Minibinder design against a phosphohistidine phosphatase

The target is phosphohistidine phosphatase from a Spirochaetaceae bacterium.

Target sequence: MRHILVVRHAKSEPAEERQGDFVREITETGRRQVSSIAGQIAEMKLVPERVITSDAVRAVQTAELLCRESGFPGEIEENPELYDATEDIYLKLISQSDDRMRCIMIVGHNPAVEAVVERLIGAHKKMRTGFVAVIEADVAGWRDLIDSDSVQLRAMIEPNGMESKGGKTE

Starting binder: GPRRRRRIFRAQIRFFRRLQRESPRFRRNPRFAQRRAFLERRAALDPEEVTEDDVEDVYRVLKRILRALGKRRELAELRAIMR

Backbone model:
Amino acid sequence: MRHILVVRHAKSEPAEERQGDFVREITETGRRQVSSIAGQIAEMKLVPERVITSDAVRAVQTAELLCRESGFPGEIEENPELYDATEDIYLKLISQSDDRMRCIMIVGHNPAVEAVVERLIGAHKKMRTGFVAVIEADVAGWRDLIDSDSVQLRAMIEPNGMESKGGKTE
Amino acid sequence: GPRRRRRIFRAQIRFFRRLQRESPRFRRNPRFAQRRAFLERRAALDPEEVTEDDVEDVYRVLKRILRALGKRRELAELRAIMR
């Protein structure tokens, strides 16, 4: 069984005319979101073996904090193509993973992360900042991922324990 | 507040629909297919359930489309909607 953690970066500062979108940083709220979702990932006993992120500052910060919390021993792969990509680039990168790896994390941006999830599970799931789609794939190798019928959403992790089950959040 | 958020969101969706009607490049070019689908998903939301993330996402996606299309006047109009 293989897992994909599709992460939308944490809550970030609003876009400012003096600073470009690329350099926007996560907020203190965003840091708390990362702590919450890291704990939930750990409770599921999921340890990423490959971590890929957009090179936008907020995505790198999200990935770095998640990796610190999970004990990921490798280097985070920053990929500039993910900053303004469609889901095709995300899926290509995941599918090229070493078949010995069982858990892949990818950190990115909407609309692409929602499109990745929809392409893999066949259903639209809304993803706010700090959401993690936990995708479960019964595939022999990563190259089989996109064409497989055995890919499903195991969970949608929301910051602070907020789940997609229709609970009200404030 | 929530009233302002709903008002902005409705204006953004009207803007999106007008862009679809008036720009064959946006409507037909496969390069925008993912962004069109995303905006359609957001357009289907109940305005009462729209969040600040949703408004920011729609703005950012529309802005990127307008830049790719070279539509400076429309970009200024979009920015005015956010006020």

All structures and binding effects here are computed predictions, and none has been measured.

Round 1. The swaps F38W, R41P, D57I and R64K are together expected to weaken the complex greatly. In the template, the starting binder, F38 rests against target N110, P111 and E114, while R41, D57 and R64 form salt bridges with target E118, R8 and D21/D84, respectively. The variant has no reliable pose. Proline may disrupt helix 3 and isoleucine cannot pair with arginine, but no single swap can be blamed.

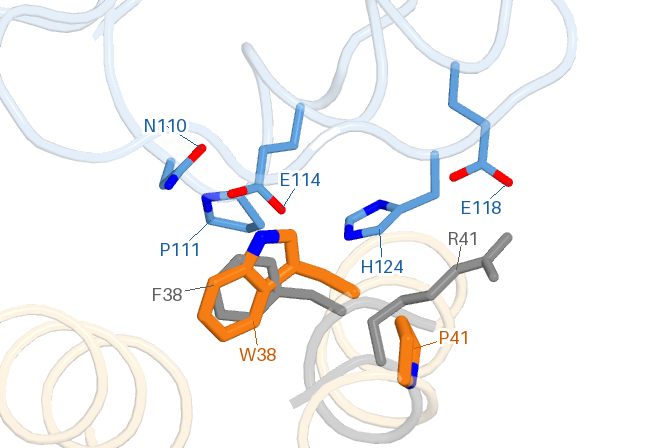
F38W and R41P are overlaid on the earlier pose near target N110, P111, E114, E118 and H124, with old side chains gray, new ones orange and target residues blue. In every panel, a dashed line is a polar contact in that particular model; only those that persist from model to model count as bonds in the text.

Round 2. Checked in silico, Q34H, R35L, F38L and D57S look like a major downgrade. Binder Q34 lies against target T86, P111 and A115 and hydrogen-bonds to E87, and binder R35 pairs with target D84. The swaps alter that patch, shrink the side chain at 38 and remove the charges at 35 and 57. The variant cannot be placed with confidence, and their separate effects are unresolved.

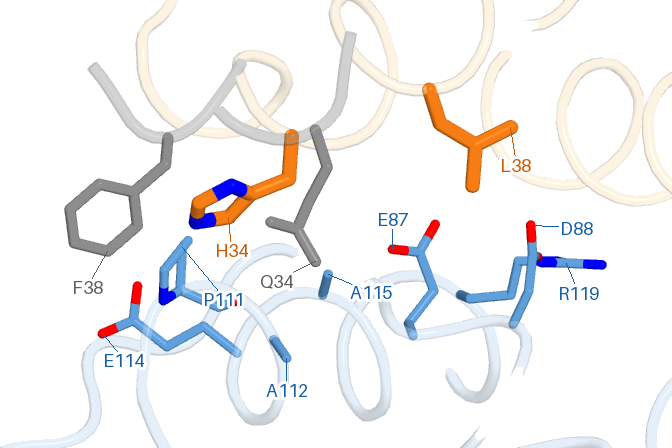
Q34H and F38L are shown with target E87, D88, P111, A112, E114, A115 and R119.

Round 3. The D57F variant is predicted to be a much worse binder than the template. On helix 4, D57 forms a salt bridge with target R8, and with phenylalanine there no dependable pose emerges. This isolated swap suggests that the site needs a negative charge, which may also account for part of the earlier losses.

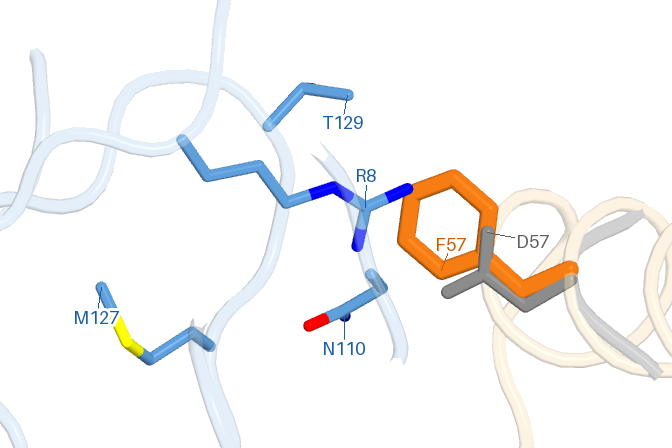
D57F is overlaid on the earlier pose beside target R8, N110, M127 and T129.

Round 4. With D53T, predicted binding weakens sharply. D53, a turn earlier on helix 4, hydrogen-bonds to target T129, including its backbone. The variant's placement is uncertain. Threonine is polar but uncharged and branched near the backbone, so it probably cannot stand in for the carboxylate.

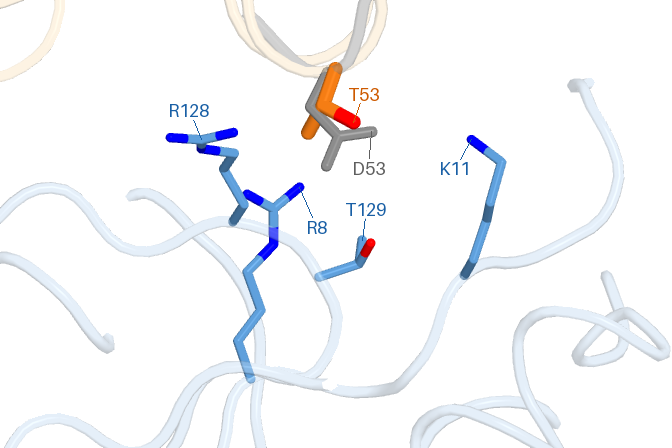
D53T is overlaid on the earlier pose beside target R8, K11, R128 and T129.

Round 5. The variant with Q20M, V58M, L66A and E77R is predicted to be affinity-lowering and gives no trustworthy pose. These positions, on helices 1, 4 and 5, make no lasting target contact in the template, so the contacts do not explain the result. A disturbance of the binder's own fold is one possibility.

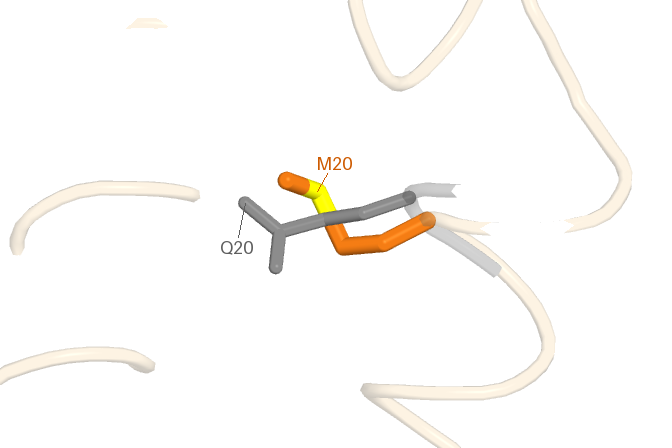
Q20M is shown with no target residue close enough to draw.

Round 6. E56I with D57Y, modelled against the target, gives a large loss in affinity. Binder E56 only grazes target A15, whereas binder D57 holds the salt bridge to target R8. No reliable pose remains. The loss fits the other replacements of D57, although E56I may contribute. The starting binder remains the template.

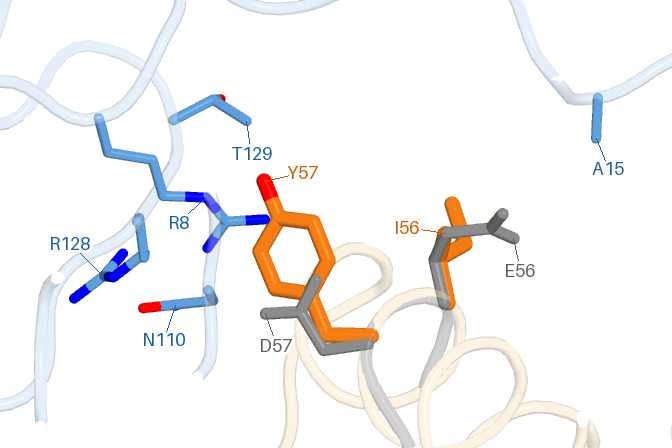
D57Y and E56I are overlaid on the earlier pose near target R8, A15, N110, R128 and T129.

Round 7. Q34M is expected to strengthen the complex greatly. On helix 3, methionine gives up the hydrogen bond to target E87, keeps the packing against T86, P111 and A115, and also reaches A112. A flexible nonpolar side chain likely suits this proline- and alanine-lined patch better than an amide. Elsewhere, binder D53 gains a salt bridge with target K11, and binder R64 loses both its bridge to target D21 and its like-charge approach to R58. This variant becomes the template.

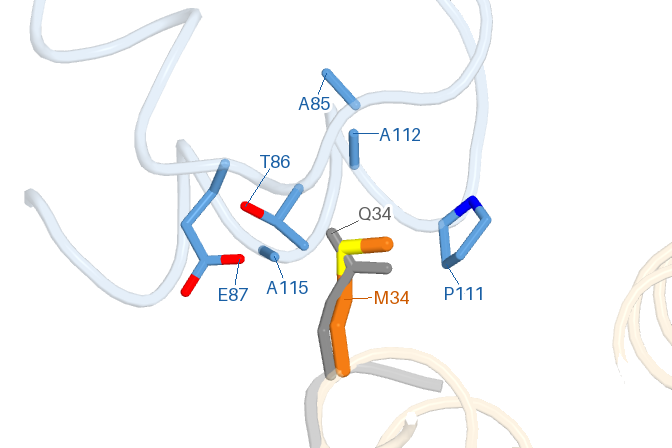
Q34M is shown among target A85, T86, E87, P111, A112 and A115.

Round 8. In silico, R41Y with R79E looks like a severe downgrade. Y41 still lies against target H124 but lacks the arginine's salt bridge to E118. On helix 5, R79 pairs with target E17, whereas E79 merely brushes target R18. The pose shifts, parting binder M34, F38 and D53 from target A112, E114 and K11, respectively. These losses plausibly outweigh the new contacts at binder D53 and R64, but neither swap is isolated.

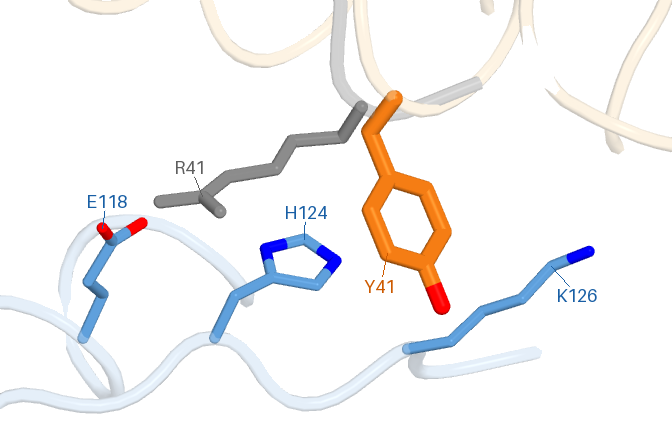
R41Y is shown with target E118, H124 and K126.

Round 9. The E56Y variant looks like a far worse binder than the template in the model. The faint contact of E56 with target A15 disappears, tyrosine finds no steady partner, and binder D53 loses its bridge to target K11. Nearby charge pairing may be disturbed, though the contacts explain little of so large a drop.

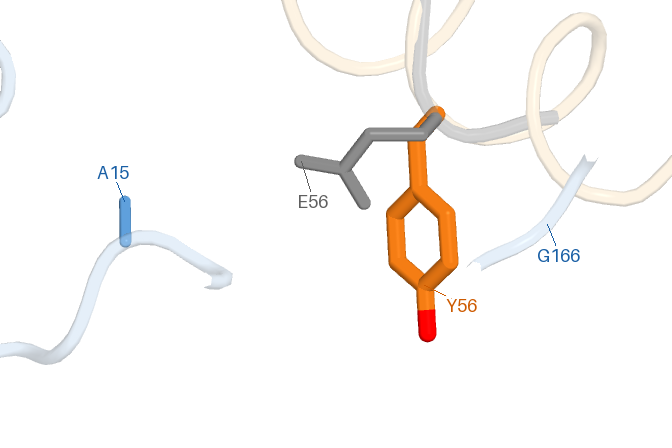
E56Y is shown with target A15 and G166.

Round 10. With R17E, A37R, R41Y and L45E, predicted binding improves. Binder position 17 stays out of contact. R37 makes a new salt bridge to target E118, while Y41 trades its bridge for a hydrogen bond and packing on E118 and stays against H124. In the following loop, L45 scarcely reaches target K126, but E45 packs against it and pairs with its charge. Binder D54 gains a bridge to target R128, although binder R42 now sits near the like-charged target K126. R37 may supply the charge missing in round 8, but the credit cannot be divided. All four swaps enter the template.

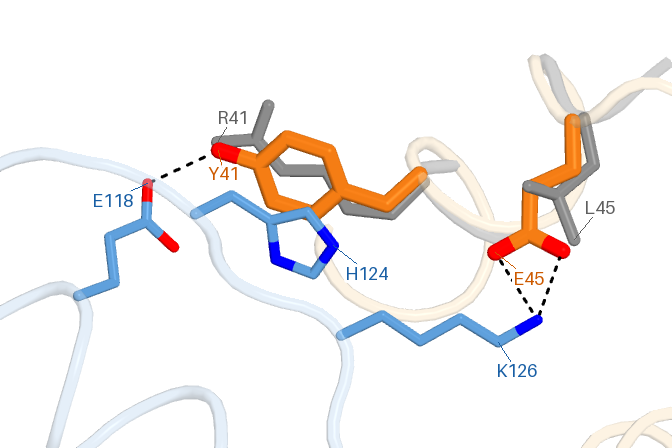
R41Y and L45E are shown with target E118, H124 and K126.

Round 11. The variant with P2L and R79E is predicted to be affinity-preserving. Neither position, on helix 1 or helix 5, holds a target contact before or after. Binder D53 adds a hydrogen bond to target T129 and binder R64 settles against target D84, with no evident benefit. The template is unchanged.

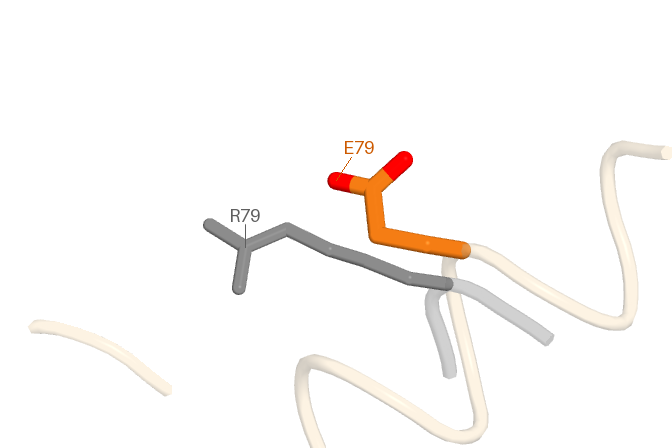
R79E is shown with no target residue in drawing range.

Round 12. Modelled against the target, A68R brings a steep loss in affinity. Neither side chain at this helix 4 position keeps contact with the target, yet the pose moves. Direct contacts offer no explanation, though a long, charged side chain might unsettle the arginine-rich binder itself.

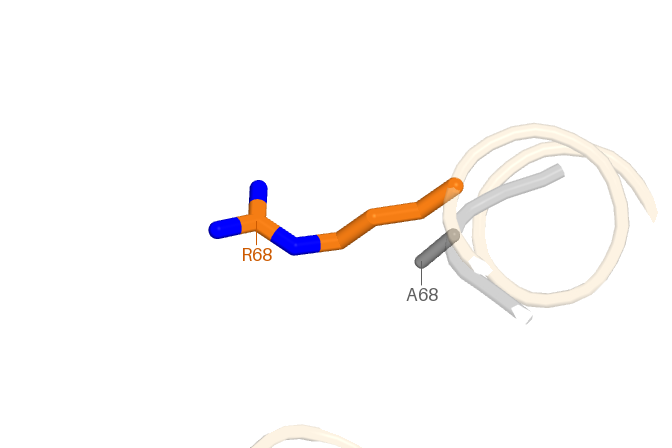
A68R is shown with the old binder overlaid on the new pose and no target residue near enough to draw.

Round 13. R79E alone is expected to leave the strength of the complex about the same. As in round 11, neither residue engages the target. The charge reversal seems harmless here, unlike perhaps in the earlier template where R79 had a partner. The swap is not kept.

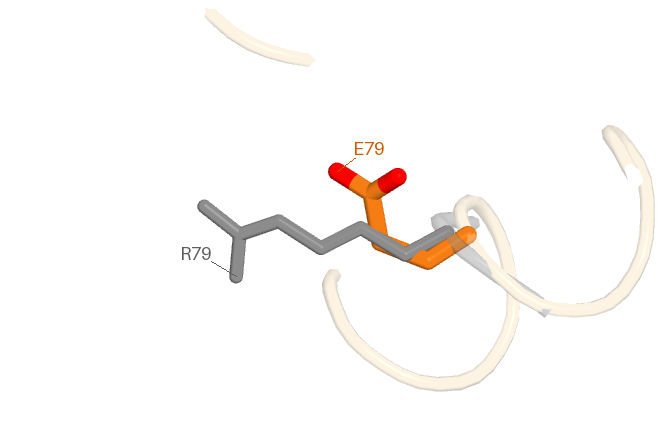
R79E is shown without target residues, as none lies close enough.

Round 14. Checked in silico, R35L with E48A looks like an upgrade. L35 gives up the salt bridge to target D84 and lightly touches P111, while A48, in the loop, newly skims target G166 and G167. The pose shifts. Binder R31 now hydrogen-bonds to the backbone of target D84 and binder E49 pairs with target R128, while binder D54 loses its bridges to target K126 and R128. Binder R60 leaves the like-charged target R24, though binder E56 nears target D21. The gain probably reflects this reseating more than the faint contacts of either new residue. Both swaps enter the template.

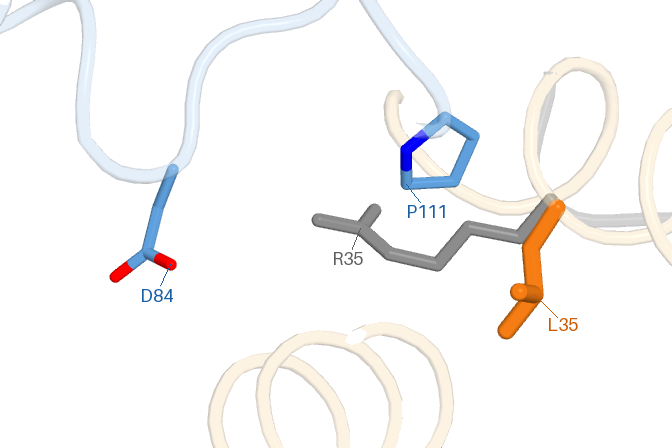
R35L is shown with target D84 and P111.

Round 15. The variant with R37Q and R60G is predicted to bind less well than the template. Position 37 only grazes target E118 with either residue. On helix 4, however, R60 bridges target D21 and D84, hydrogen-bonds to the backbones of Y83 and N110, and rests on Y83 and H109, despite the nearby target R58. Glycine loses all of this and may loosen the helix, making R60G the likelier cause, though it is not tested alone.

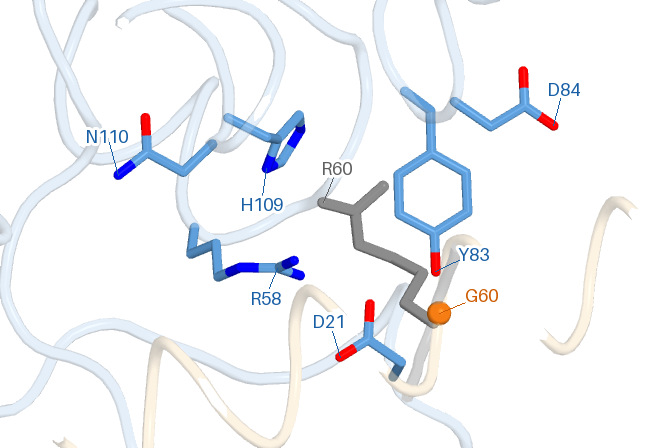
R60G is shown with target D21, R58, Y83, D84, H109 and N110.

The best design is that of round 14, carrying R17E, Q34M, R35L, A37R, R41Y, L45E and E48A. It is predicted to bind far better than the starting binder, with a confidently modelled interface.

Final binder: GPRRRRRIFRAQIRFFERLQRESPRFRRNPRFAMLRRFLEYRAAEDPAEVTEDDVEDVYRVLKRILRALGKRRELAELRAIMR

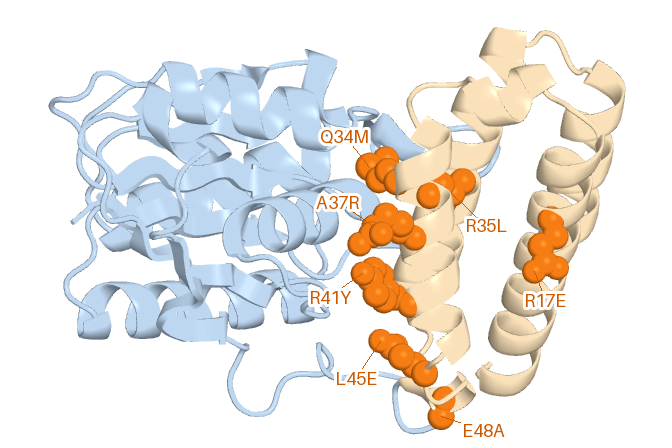
The whole final complex is shown with the target pale blue, the binder pale orange and side chains that differ from the start as orange spheres.

The predictions favor a nonpolar patch on the binder's helix 3, flanked by matched charges. Methionine at 34, against target T86, P111, A112 and A115, is the one gain traced to a single swap. Beside it, binder F38 and V61 also cover target P111. Binder Y41 supplies a ring and hydroxyl for target H124 and E118, and binder R42 a positive charge for target E114.

The target's basic residues favor acidic partners: binder E45 and E49 for K126, E49 for R128, D53 for K11, and D54 and D57 for R8. Its acidic residues favor arginine, with binder R60 meeting D21 and D84, and binder R64 and R31 also engaging D84.

The predictions argue against removing the carboxylates at binder 53 and 57, placing tyrosine at 56 or arginine at 68, and probably against stripping the side chain from 60. Positions without target contacts are not automatically free to change, and a swap that accompanies a loss, as R35L and R41Y do, can belong to a better design in other company.